Side-chain replacements in an antibody Fv against UPF0235 protein SLG_03290

The target was UPF0235 protein SLG_03290 from Alphaproteobacteria: MPVRRDGADLMLAVRLTPRAARERIGSTFADAHGQRWLQVSVTAPPDKGRANAALIALLARRLRLPQSSILLETGDTNRLKRLRLTGADPGAEESLRDIAGQERSTA

The starting Fv, with its heavy chain (HC) and light chain (LC) each numbered sequentially, was: VH: QVQLVQSGAEVKKPGASVKVSCKAFGYTFTSYAIHWVRQAPGQGLEWVGWILADIGKTNYAQKFQGRVTMTRDTSISTAYMELSRLRSDDTAVYYCARAKPSTLFFDIWGQGTMVTVSS VL: DIQMTQSPSSVSASVGDRVTIACRASESISSELNWYQQRPGKAPQLLIYAASNLESGVPSRFSGSGSGTDFTLTINSLQPEDFATYYCQQTYKKPRTFGGGTKLEIK

In silico complex, binder last:
């Protein structure tokens, strides 16, 4: 899972593609260390935090969270980013699991 | 003009608390996080934590967890940092600085508040 | 924590000189490094974000380069107002740590 709980907050690991043709929340992948990353595309350019802001806006809308509750924790210009979703409730966590874990085999 | 203006210098005894204010001018206060960074005399910079001005959520460096409280009053565009159980090694200039939640740099800094802790 | 080591700790140079200040991270931080200038008695000011991006209003004689663990700040044609201490800061991993500073003295 690219999502983990940190107290009352959720940490989300994202690989962001800026300047894409369309906005998209895609599949997850595992890196060489077993860390999973949610792939996200935005149309915004990467400069001066614009792609990061578009990422936050997209996630806030998809998860029905306030934009002000989501912030970048690491990866300002790195495509591999960690976001903090502050005070995320169980419903937001469930929505993230559905987005990131669509490949669940137990269904 | 965009600026952050901090409260004046403080002299405290060990064991006391201090509360530093940081008032924002010339921008939408609730669109930014306020970070606090300190600098002991002759030393480098040390990050203390942040507060999201809009919702009041905080995050502190582990070193300060349990001793620092950050608050804000959006009606007067002011952030506060309170540090309790002061020790002599808390003597420093304390800066507030702003950052957008989508960035990791501090583009505007307050002028600093000297806090001196001595017996 | 990621340790940030700056060198030299101080340097004296003449107006018009080219000065290079180094910052080394204890592990790879990609390009997640900022440079700040602090003039005596003043708050720090952002010079460069994400290793090489000049902040608005910063003179073009300042430049930054590097990725991974080794980073440099270069001042071409040093001016009297460049007398200051320079700090690097990594933003790759929490806590976001600063280097120890490099004091630049103008002869």
């Amino acid at each position: 899972m690219p999502v983990r709980r940190d107290g009352a907050d959720l940490m989300l690991a994202v690989r962001l593609t800026p300047r894409a043709a369309r906005e998209r929340i895609g599949s997850t992948f595992a890196d060489a260390h077993g860390q999973r990353w949610l792939q996200v595309s935005v149309t915004a350019p990467p400069d001066k935090g614009r792609a990061n802001a578009a990422l936050i806006a997209l996630l806030a809308r998809r998860l029905r969270l306030p934009q002000s509750s989501i912030l970048l924790e690491t990866g300002d210009t790195n495509r591999l980013k960690r976001l903090r979703l502050t005070g995320a409730d169980p419903g937001a966590e469930e929505s993230l699991r559905d987005i990131a874990g669509q490949e669940r085999s137990t269904a | 003009q965009v600026q952050l203006v901090q409260s004046g210098a403080e002299v405290k005894k060990p064991g006391a608390s201090v509360k530093v204010s940081c008032k924002a001018f010339g921008y939408t206060f609730t669109s930014y996080a306020i970070h606090w960074v300190r600098q002991a005399p002759g030393q480098g910079l040390e990050w203390v934590g942040w507060i999201l001005a809009d919702i009041g959520k905080t995050n502190y460096a582990q070193k300060f967890q349990g001793r620092v409280t950050m608050t804000r009053d959006t009606s007067i565009s002011t952030a506060y940092m309170e540090l309790s159980r002061l020790r002599s090694d808390d003597t420093a200039v304390y800066y507030c600085a702003r950052a957008k939640p989508s960035t990791l740099f501090f583009d505007i800094w307050g002028q600093g508040t000297m806090v001196t802790v001595s017996s | 924590d990621i340790q940030m080591t700056q060198s030299p700790s101080s340097v004296s140079a003449s107006v018009g000189d080219r000065v290079t200040i180094a910052c080394r991270a204890s592990e790879s931080i990609s390009s997640e490094l900022n440079w700040y200038q602090q003039r005596p008695g003043k708050a720090p000011q952002l010079l460069i974000y994400a290793a090489s991006n000049l902040e608005s209003g910063v003179p073009s004689r300042f430049s930054g380069s590097g990725s991974g663990t080794d980073f440099t700040l270069t001042i071409n044609s040093l001016q009297p107002e460049d007398f200051a201490t320079y700090y690097c800061q990594q933003t790759y991993k929490k806590p976001r740590t600063f280097g120890g500073g490099t004091k630049l003295e103008i002869k």

Every structure and every effect on binding described here was predicted by computation, not measured.

The first variant carried HC Pro101Ser in CDR-H3 and was expected to be a weaker binder than the starting design. The proline had rested against target Leu71 and shared a main-chain hydrogen bond with target Leu72, both in a strand. With serine, the Fv could not be placed reliably on the target. A small polar residue may have cost both nonpolar contact and loop stiffness.

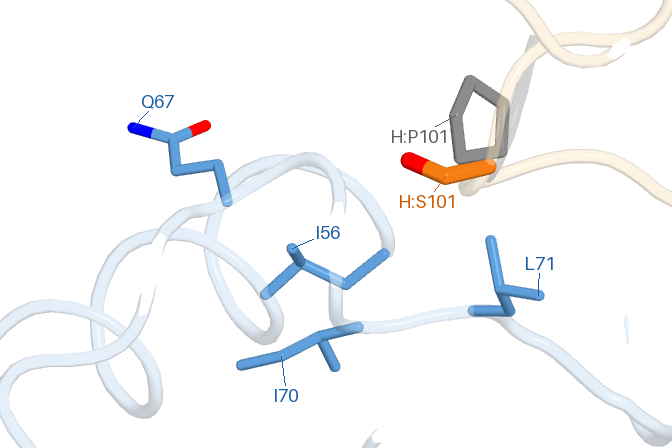
HC Pro101Ser, with the old side chain in gray, the new one in orange and target Ile56, Gln67, Ile70 and Leu71 in blue. Only one of the repeated predictions is pictured each time, with dashes for its possible hydrogen bonds; the discussion ignores those that don't recur across predictions.

HC Thr103Arg, in the same loop, gave what was expected to be a far stronger binder. Threonine had only grazed target Gly49 and Asp76. Arginine lay against both, formed a salt bridge with Asp76 and donated a hydrogen bond to the backbone of target Lys48. Its length and positive charge apparently let it link two target loops, outweighing a lost salt bridge between HC Lys57 and target Asp9. This variant became the running best.

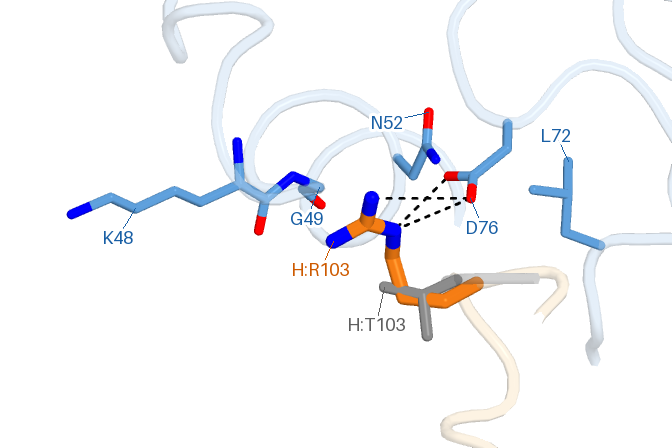
HC Thr103Arg among target Lys48, Gly49, Asn52, Leu72 and Asp76.

A weaker binder was expected from HC Trp50Asp in CDR-H2. The broad indole ring had covered target Leu71 and Arg84, whereas aspartate made no lasting contact, even with the oppositely charged arginine. It was probably too short and polar for this surface. The salt bridge from HC Lys57 returned, but HC Ile55 lost touch with target Ser68, and the tryptophan was kept.

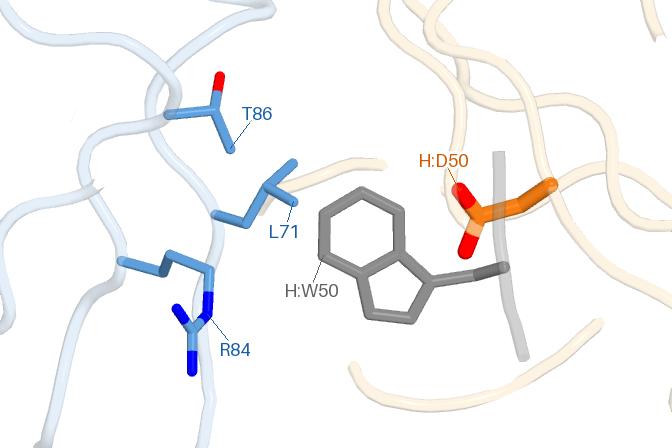
HC Trp50Asp beside target Leu71, Arg84 and Thr86.

The next variant combined HC Asp54Gly in CDR-H2 with LC Ala50Phe in CDR-L2, and it was expected to be a far weaker binder. In the running best, the aspartate hydrogen-bonded to target Ser68 and the alanine sat against target Thr77. No dependable model of the new complex emerged. Glycine removed a hydrogen-bonding side chain and phenylalanine may have crowded a target loop, but the two effects could not be separated. Neither replacement was retained.

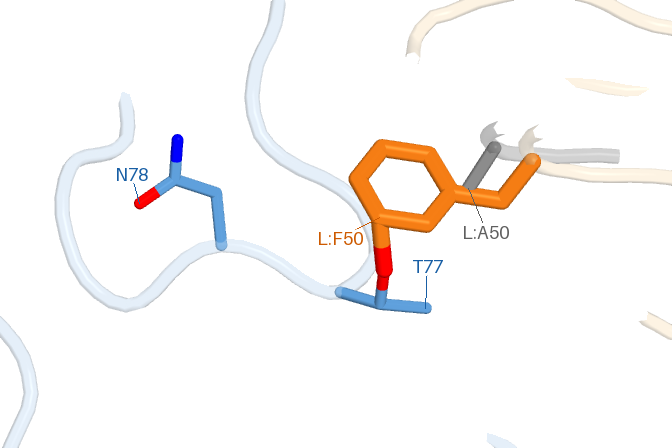
LC Ala50Phe next to target Thr77 and Asn78.

With HC Ala33Leu in CDR-H1, the Fv was expected to be a stronger binder. Alanine had made no consistent contact, while leucine reached target Leu71 and joined HC Trp50, Leu52 and Pro101 around it. The gain plausibly came from burying that hydrophobic side chain more fully. Elsewhere, LC Glu32 shifted its packing from target Gly75 to Thr74, and HC Ile55 drew away from target Ser68. The running best now carried HC Leu33 and Arg103.

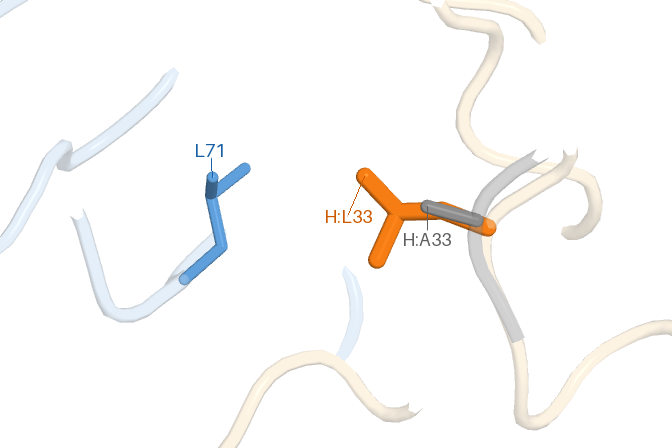
HC Ala33Leu and target Leu71.

HC Leu104Ala, in CDR-H3, was expected to make a weaker binder. Leucine had stretched along target Leu72, Glu73, Thr74 and Asp76, where a strand runs into a loop. Alanine kept only the contact with Asp76, including a backbone hydrogen bond. LC Glu32 and Arg96 gained hydrogen bonds to the target backbone, but these seemingly could not make up for the lost packing, and the leucine stayed.

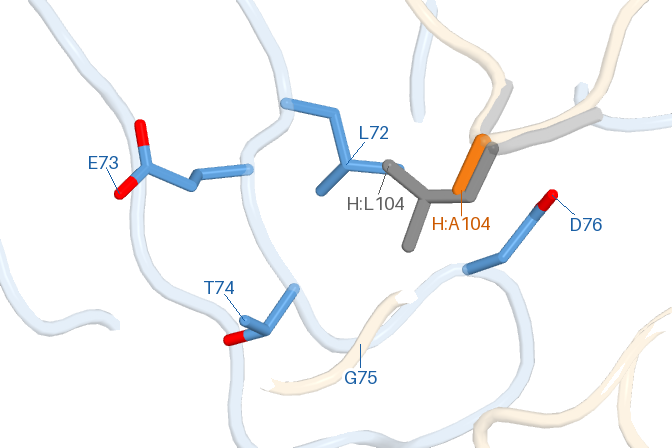
HC Leu104Ala along target Leu72 through Asp76.

Two CDR-H2 replacements, HC Leu52Gly and Ile55Val, were made together, and the result was expected to be a weaker binder. Leucine had touched target Leu71 and Thr86, and glycine held neither. Isoleucine had leaned on target Ser69, while valine merely brushed the neighboring Ser68. Trimming both side chains probably left this edge of the interface underfilled, though the share due to each was unknown. The pair was set aside.

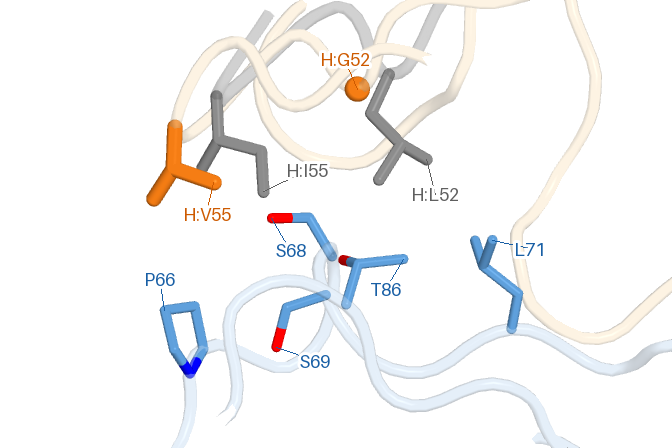
HC Leu52Gly and Ile55Val near target Ser68, Ser69, Leu71 and Thr86.

The CDR-H3 variant HC Arg103Tyr was expected to be a far weaker binder than the running best. Tyrosine only skimmed target Lys48, Leu72 and Asp76, with neither the salt bridge nor the backbone hydrogen bond that arginine had made. LC Glu32 rearranged to meet target Asp76, without rescuing the design. Bulk alone thus appeared insufficient at this position, and arginine remained.

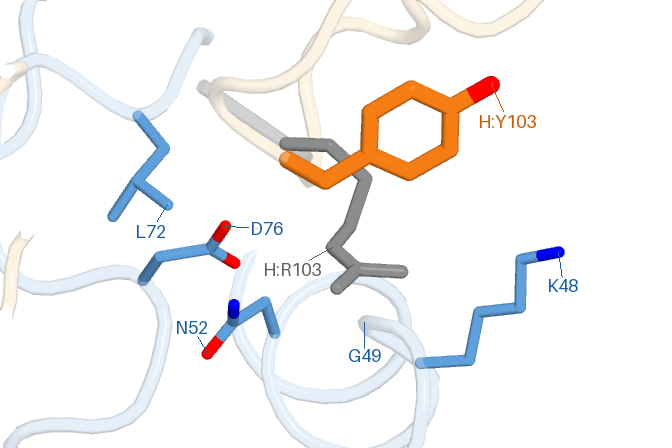
HC Arg103Tyr with target Lys48, Gly49, Leu72 and Asp76.

Pairing HC Ser102Gly with HC Arg103Lys produced a variant expected to be a much weaker binder. Serine had nestled against target Asn52 and Ala53 in a helix, with a backbone hydrogen bond to Asn52, while arginine held the nearby loops. The variant had no trustworthy bound arrangement and was dropped. Glycine may have loosened CDR-H3, and lysine, although positive, lacks arginine's flat array of hydrogen-bond donors. Either change, or both, could have been responsible.

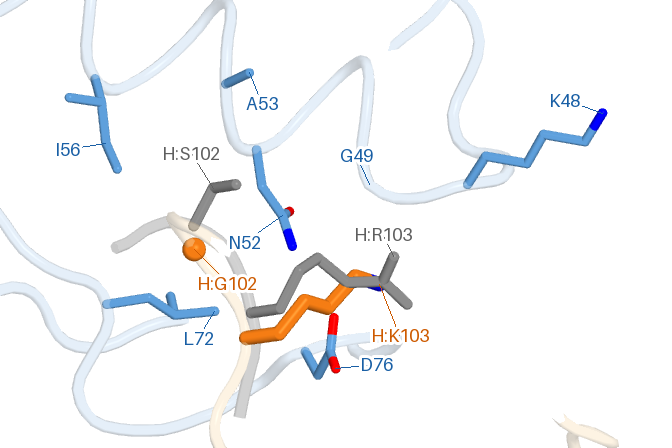
HC Ser102Gly and Arg103Lys laid onto the earlier design's pose, with target Lys48, Gly49, Asn52, Ala53 and Asp76.

HC Pro101Leu in CDR-H3 came with LC Tyr92Trp in CDR-L3, and this variant was expected to bind about as well as the running best. Leucine preserved the contact with target Leu71 and the main-chain bond to Leu72, and also reached target Ser68. Tryptophan, like tyrosine, hardly met target Thr74, while LC Ser30 gained a hydrogen bond to target Asn78. Set beside the earlier serine variant, the result suggested that nonpolar character mattered more at HC position 101 than the proline ring itself. The running best was unchanged.

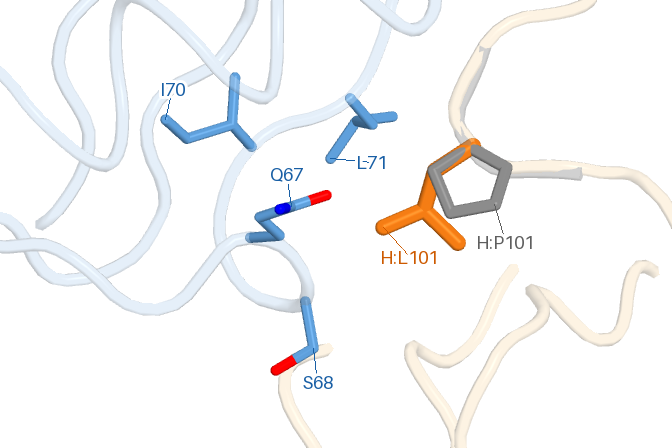
HC Pro101Leu beside target Gln67, Ser68, Ile70 and Leu71.

A far weaker binder was expected when HC Arg103Gln was made alone. Glutamine found no stable partner in place of arginine's contacts with target Lys48, Gly49 and Asp76, and the adjacent HC Leu104 lost its backbone hydrogen bond to Asp76. Glutamine can donate hydrogen bonds but is shorter and neutral, so the result pointed to a need for reach and charge. Arginine was again kept.

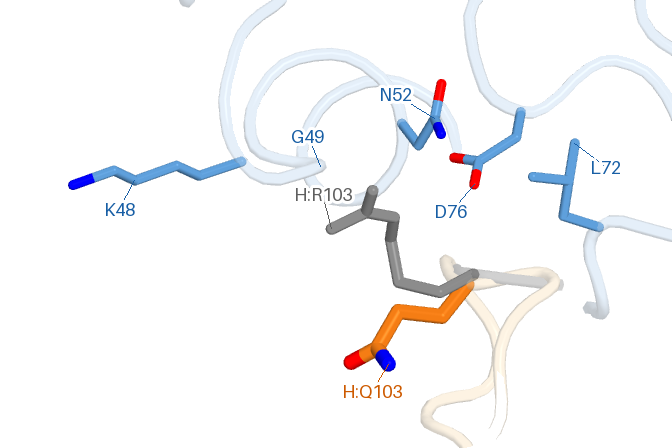
HC Arg103Gln among target Lys48, Gly49, Asn52 and Asp76.

The CDR-H2 pair HC Leu52Val and Ile55Asn was expected to yield a stronger binder. Valine kept leucine's contact with target Leu71 but gave up target Thr86. Asparagine then hydrogen-bonded to that threonine, in place of isoleucine's contact with target Ser69. HC Leu104 lost its backbone hydrogen bond to target Asp76. Unlike the glycine and valine pair, this combination kept Leu71 covered and gave a polar residue a polar partner, which may explain the gain, although neither replacement was tested alone. Both passed into the running best.

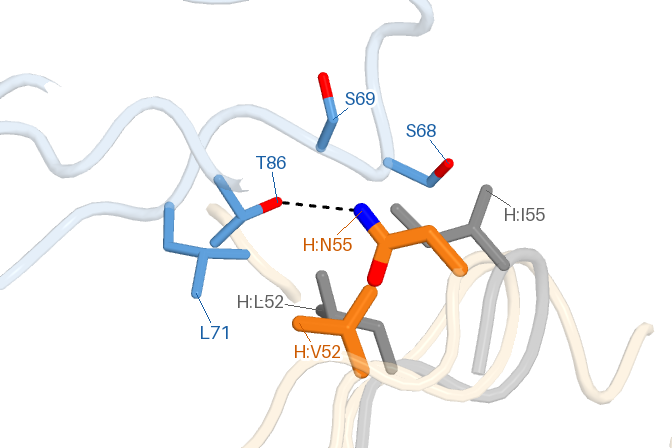
HC Leu52Val and Ile55Asn near target Ser68, Ser69, Leu71 and Thr86.

The framework replacement LC Tyr49Lys left the expected binding essentially unchanged. Tyrosine had been at the fringe of target Lys48, Asp76 and Thr77, and lysine settled on none of them. HC Leu104 and LC Glu32 gained hydrogen bonds with target Asp76, while LC Ala50 lost its contact with target Thr77. The position seemed to contribute little, and the replacement was not carried forward.

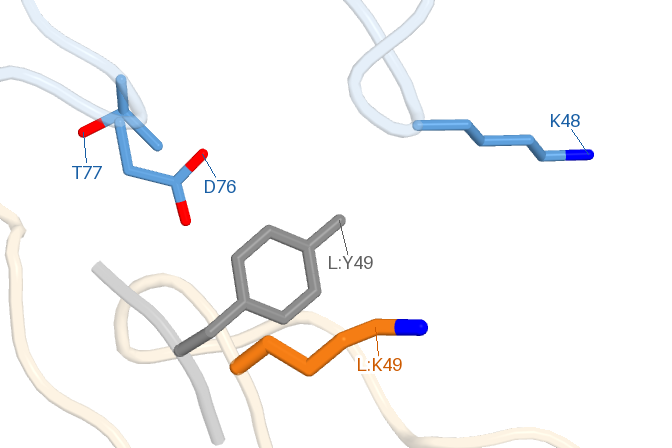
LC Tyr49Lys with target Lys48, Asp76 and Thr77.

With HC Asn59Glu in CDR-H2, the variant was expected to be neither a stronger nor a weaker binder. Asparagine had lightly touched target Arg84. Glutamate formed no salt bridge with it and instead lay close to the like-charged target Glu73, while HC Asp54 lost its packing against target Ser68. These contacts did not explain why there was no penalty. The running best kept its asparagine.

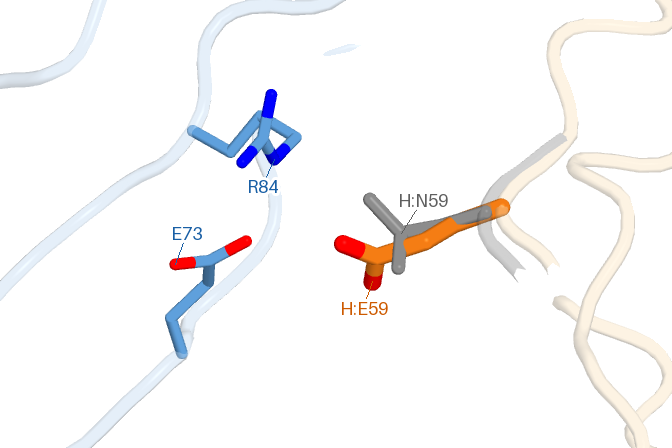
HC Asn59Glu near target Glu73 and Arg84.

HC Pro101Ile and Arg103Tyr, together in CDR-H3, were expected to give a far weaker binder. Isoleucine maintained proline's interactions with target Leu71 and Leu72 and added target Ile56. Tyrosine again gave up arginine's salt bridge and hydrogen bond for glancing contacts. LC Glu55 gained a salt bridge with target Lys48, and HC Asn55 lost its bond to target Thr86. Because tyrosine alone had caused a large setback earlier, it was the likelier cause. Neither replacement was adopted.

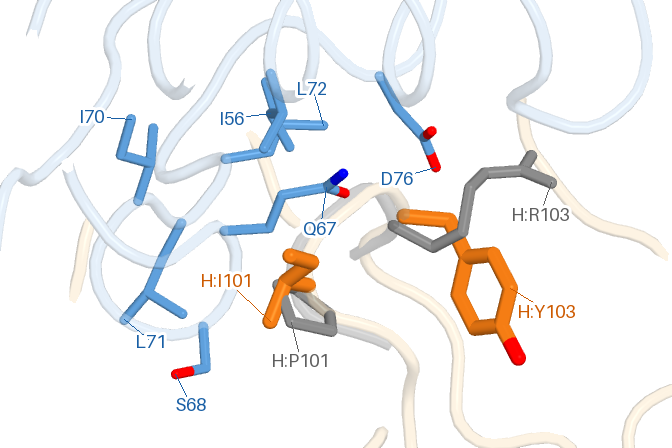
HC Pro101Ile and Arg103Tyr with target Ile56, Leu71, Leu72 and Asp76.

A variant joining HC Ser102Phe in CDR-H3 to LC Glu32Ser in CDR-L1 was expected to be a much weaker binder. Phenylalanine retained the contacts with target Asn52 and Ala53 and added target Gly49. In the LC, glutamate had lain against target Gly75 and hydrogen-bonded to its backbone, whereas serine made no lasting contact. That loss may have been costly, or the aromatic ring may have fitted the helix less comfortably than its contacts implied. The pair could not distinguish these explanations and was discarded.

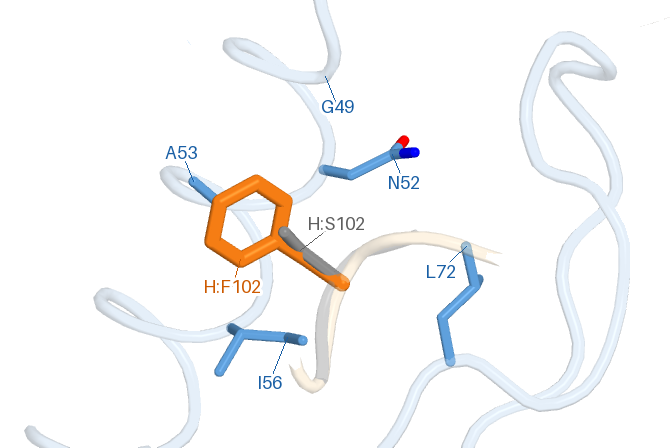
HC Ser102Phe beside target Gly49, Asn52, Ala53 and Ile56.

The best design overall carried HC Ala33Leu, Leu52Val, Ile55Asn and Thr103Arg. Its interface was modelled with confidence, and it was expected to be a far stronger binder than the starting Fv. Its sequence was: VH: QVQLVQSGAEVKKPGASVKVSCKAFGYTFTSYLIHWVRQAPGQGLEWVGWIVADNGKTNYAQKFQGRVTMTRDTSISTAYMELSRLRSDDTAVYYCARAKPSRLFFDIWGQGTMVTVSS VL: DIQMTQSPSSVSASVGDRVTIACRASESISSELNWYQQRPGKAPQLLIYAASNLESGVPSRFSGSGSGTDFTLTINSLQPEDFATYYCQQTYKKPRTFGGGTKLEIK

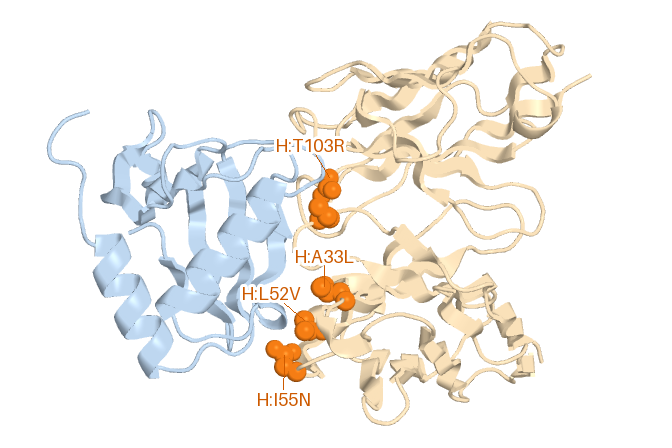
The final complex, with the target in pale blue, the binder in pale orange and the side chains that differ from the start as orange spheres.

Above all, the predictions favored arginine at HC position 103, where it paired with target Asp76 while reaching the backbone of target Lys48. They also favored a nonpolar enclosure for target Leu71, built from HC Leu33, Trp50, Val52 and Pro101, with a side chain as substantial as HC Leu104 lying farther along the same strand. Around this core, the preferred design used polar residues: HC Asp54 for target Ser68, HC Asn55 for target Thr86, HC Ser102 for target Asn52 and LC Glu32 for the backbone of target Gly75. Support for these four was less direct, since each was changed only as part of a pair.

The predictions disfavored neutral residues at HC position 103, whether small, polar or aromatic, and replacements that stripped nonpolar contact from the target strand, as at HC positions 50, 101 and 104. Every pair that put glycine into a contacting position also fared poorly, and one of them cast doubt on a bulky residue at LC position 50. The replacements tried at the fringe, at HC position 59 and LC positions 49 and 92, brought no predicted advantage.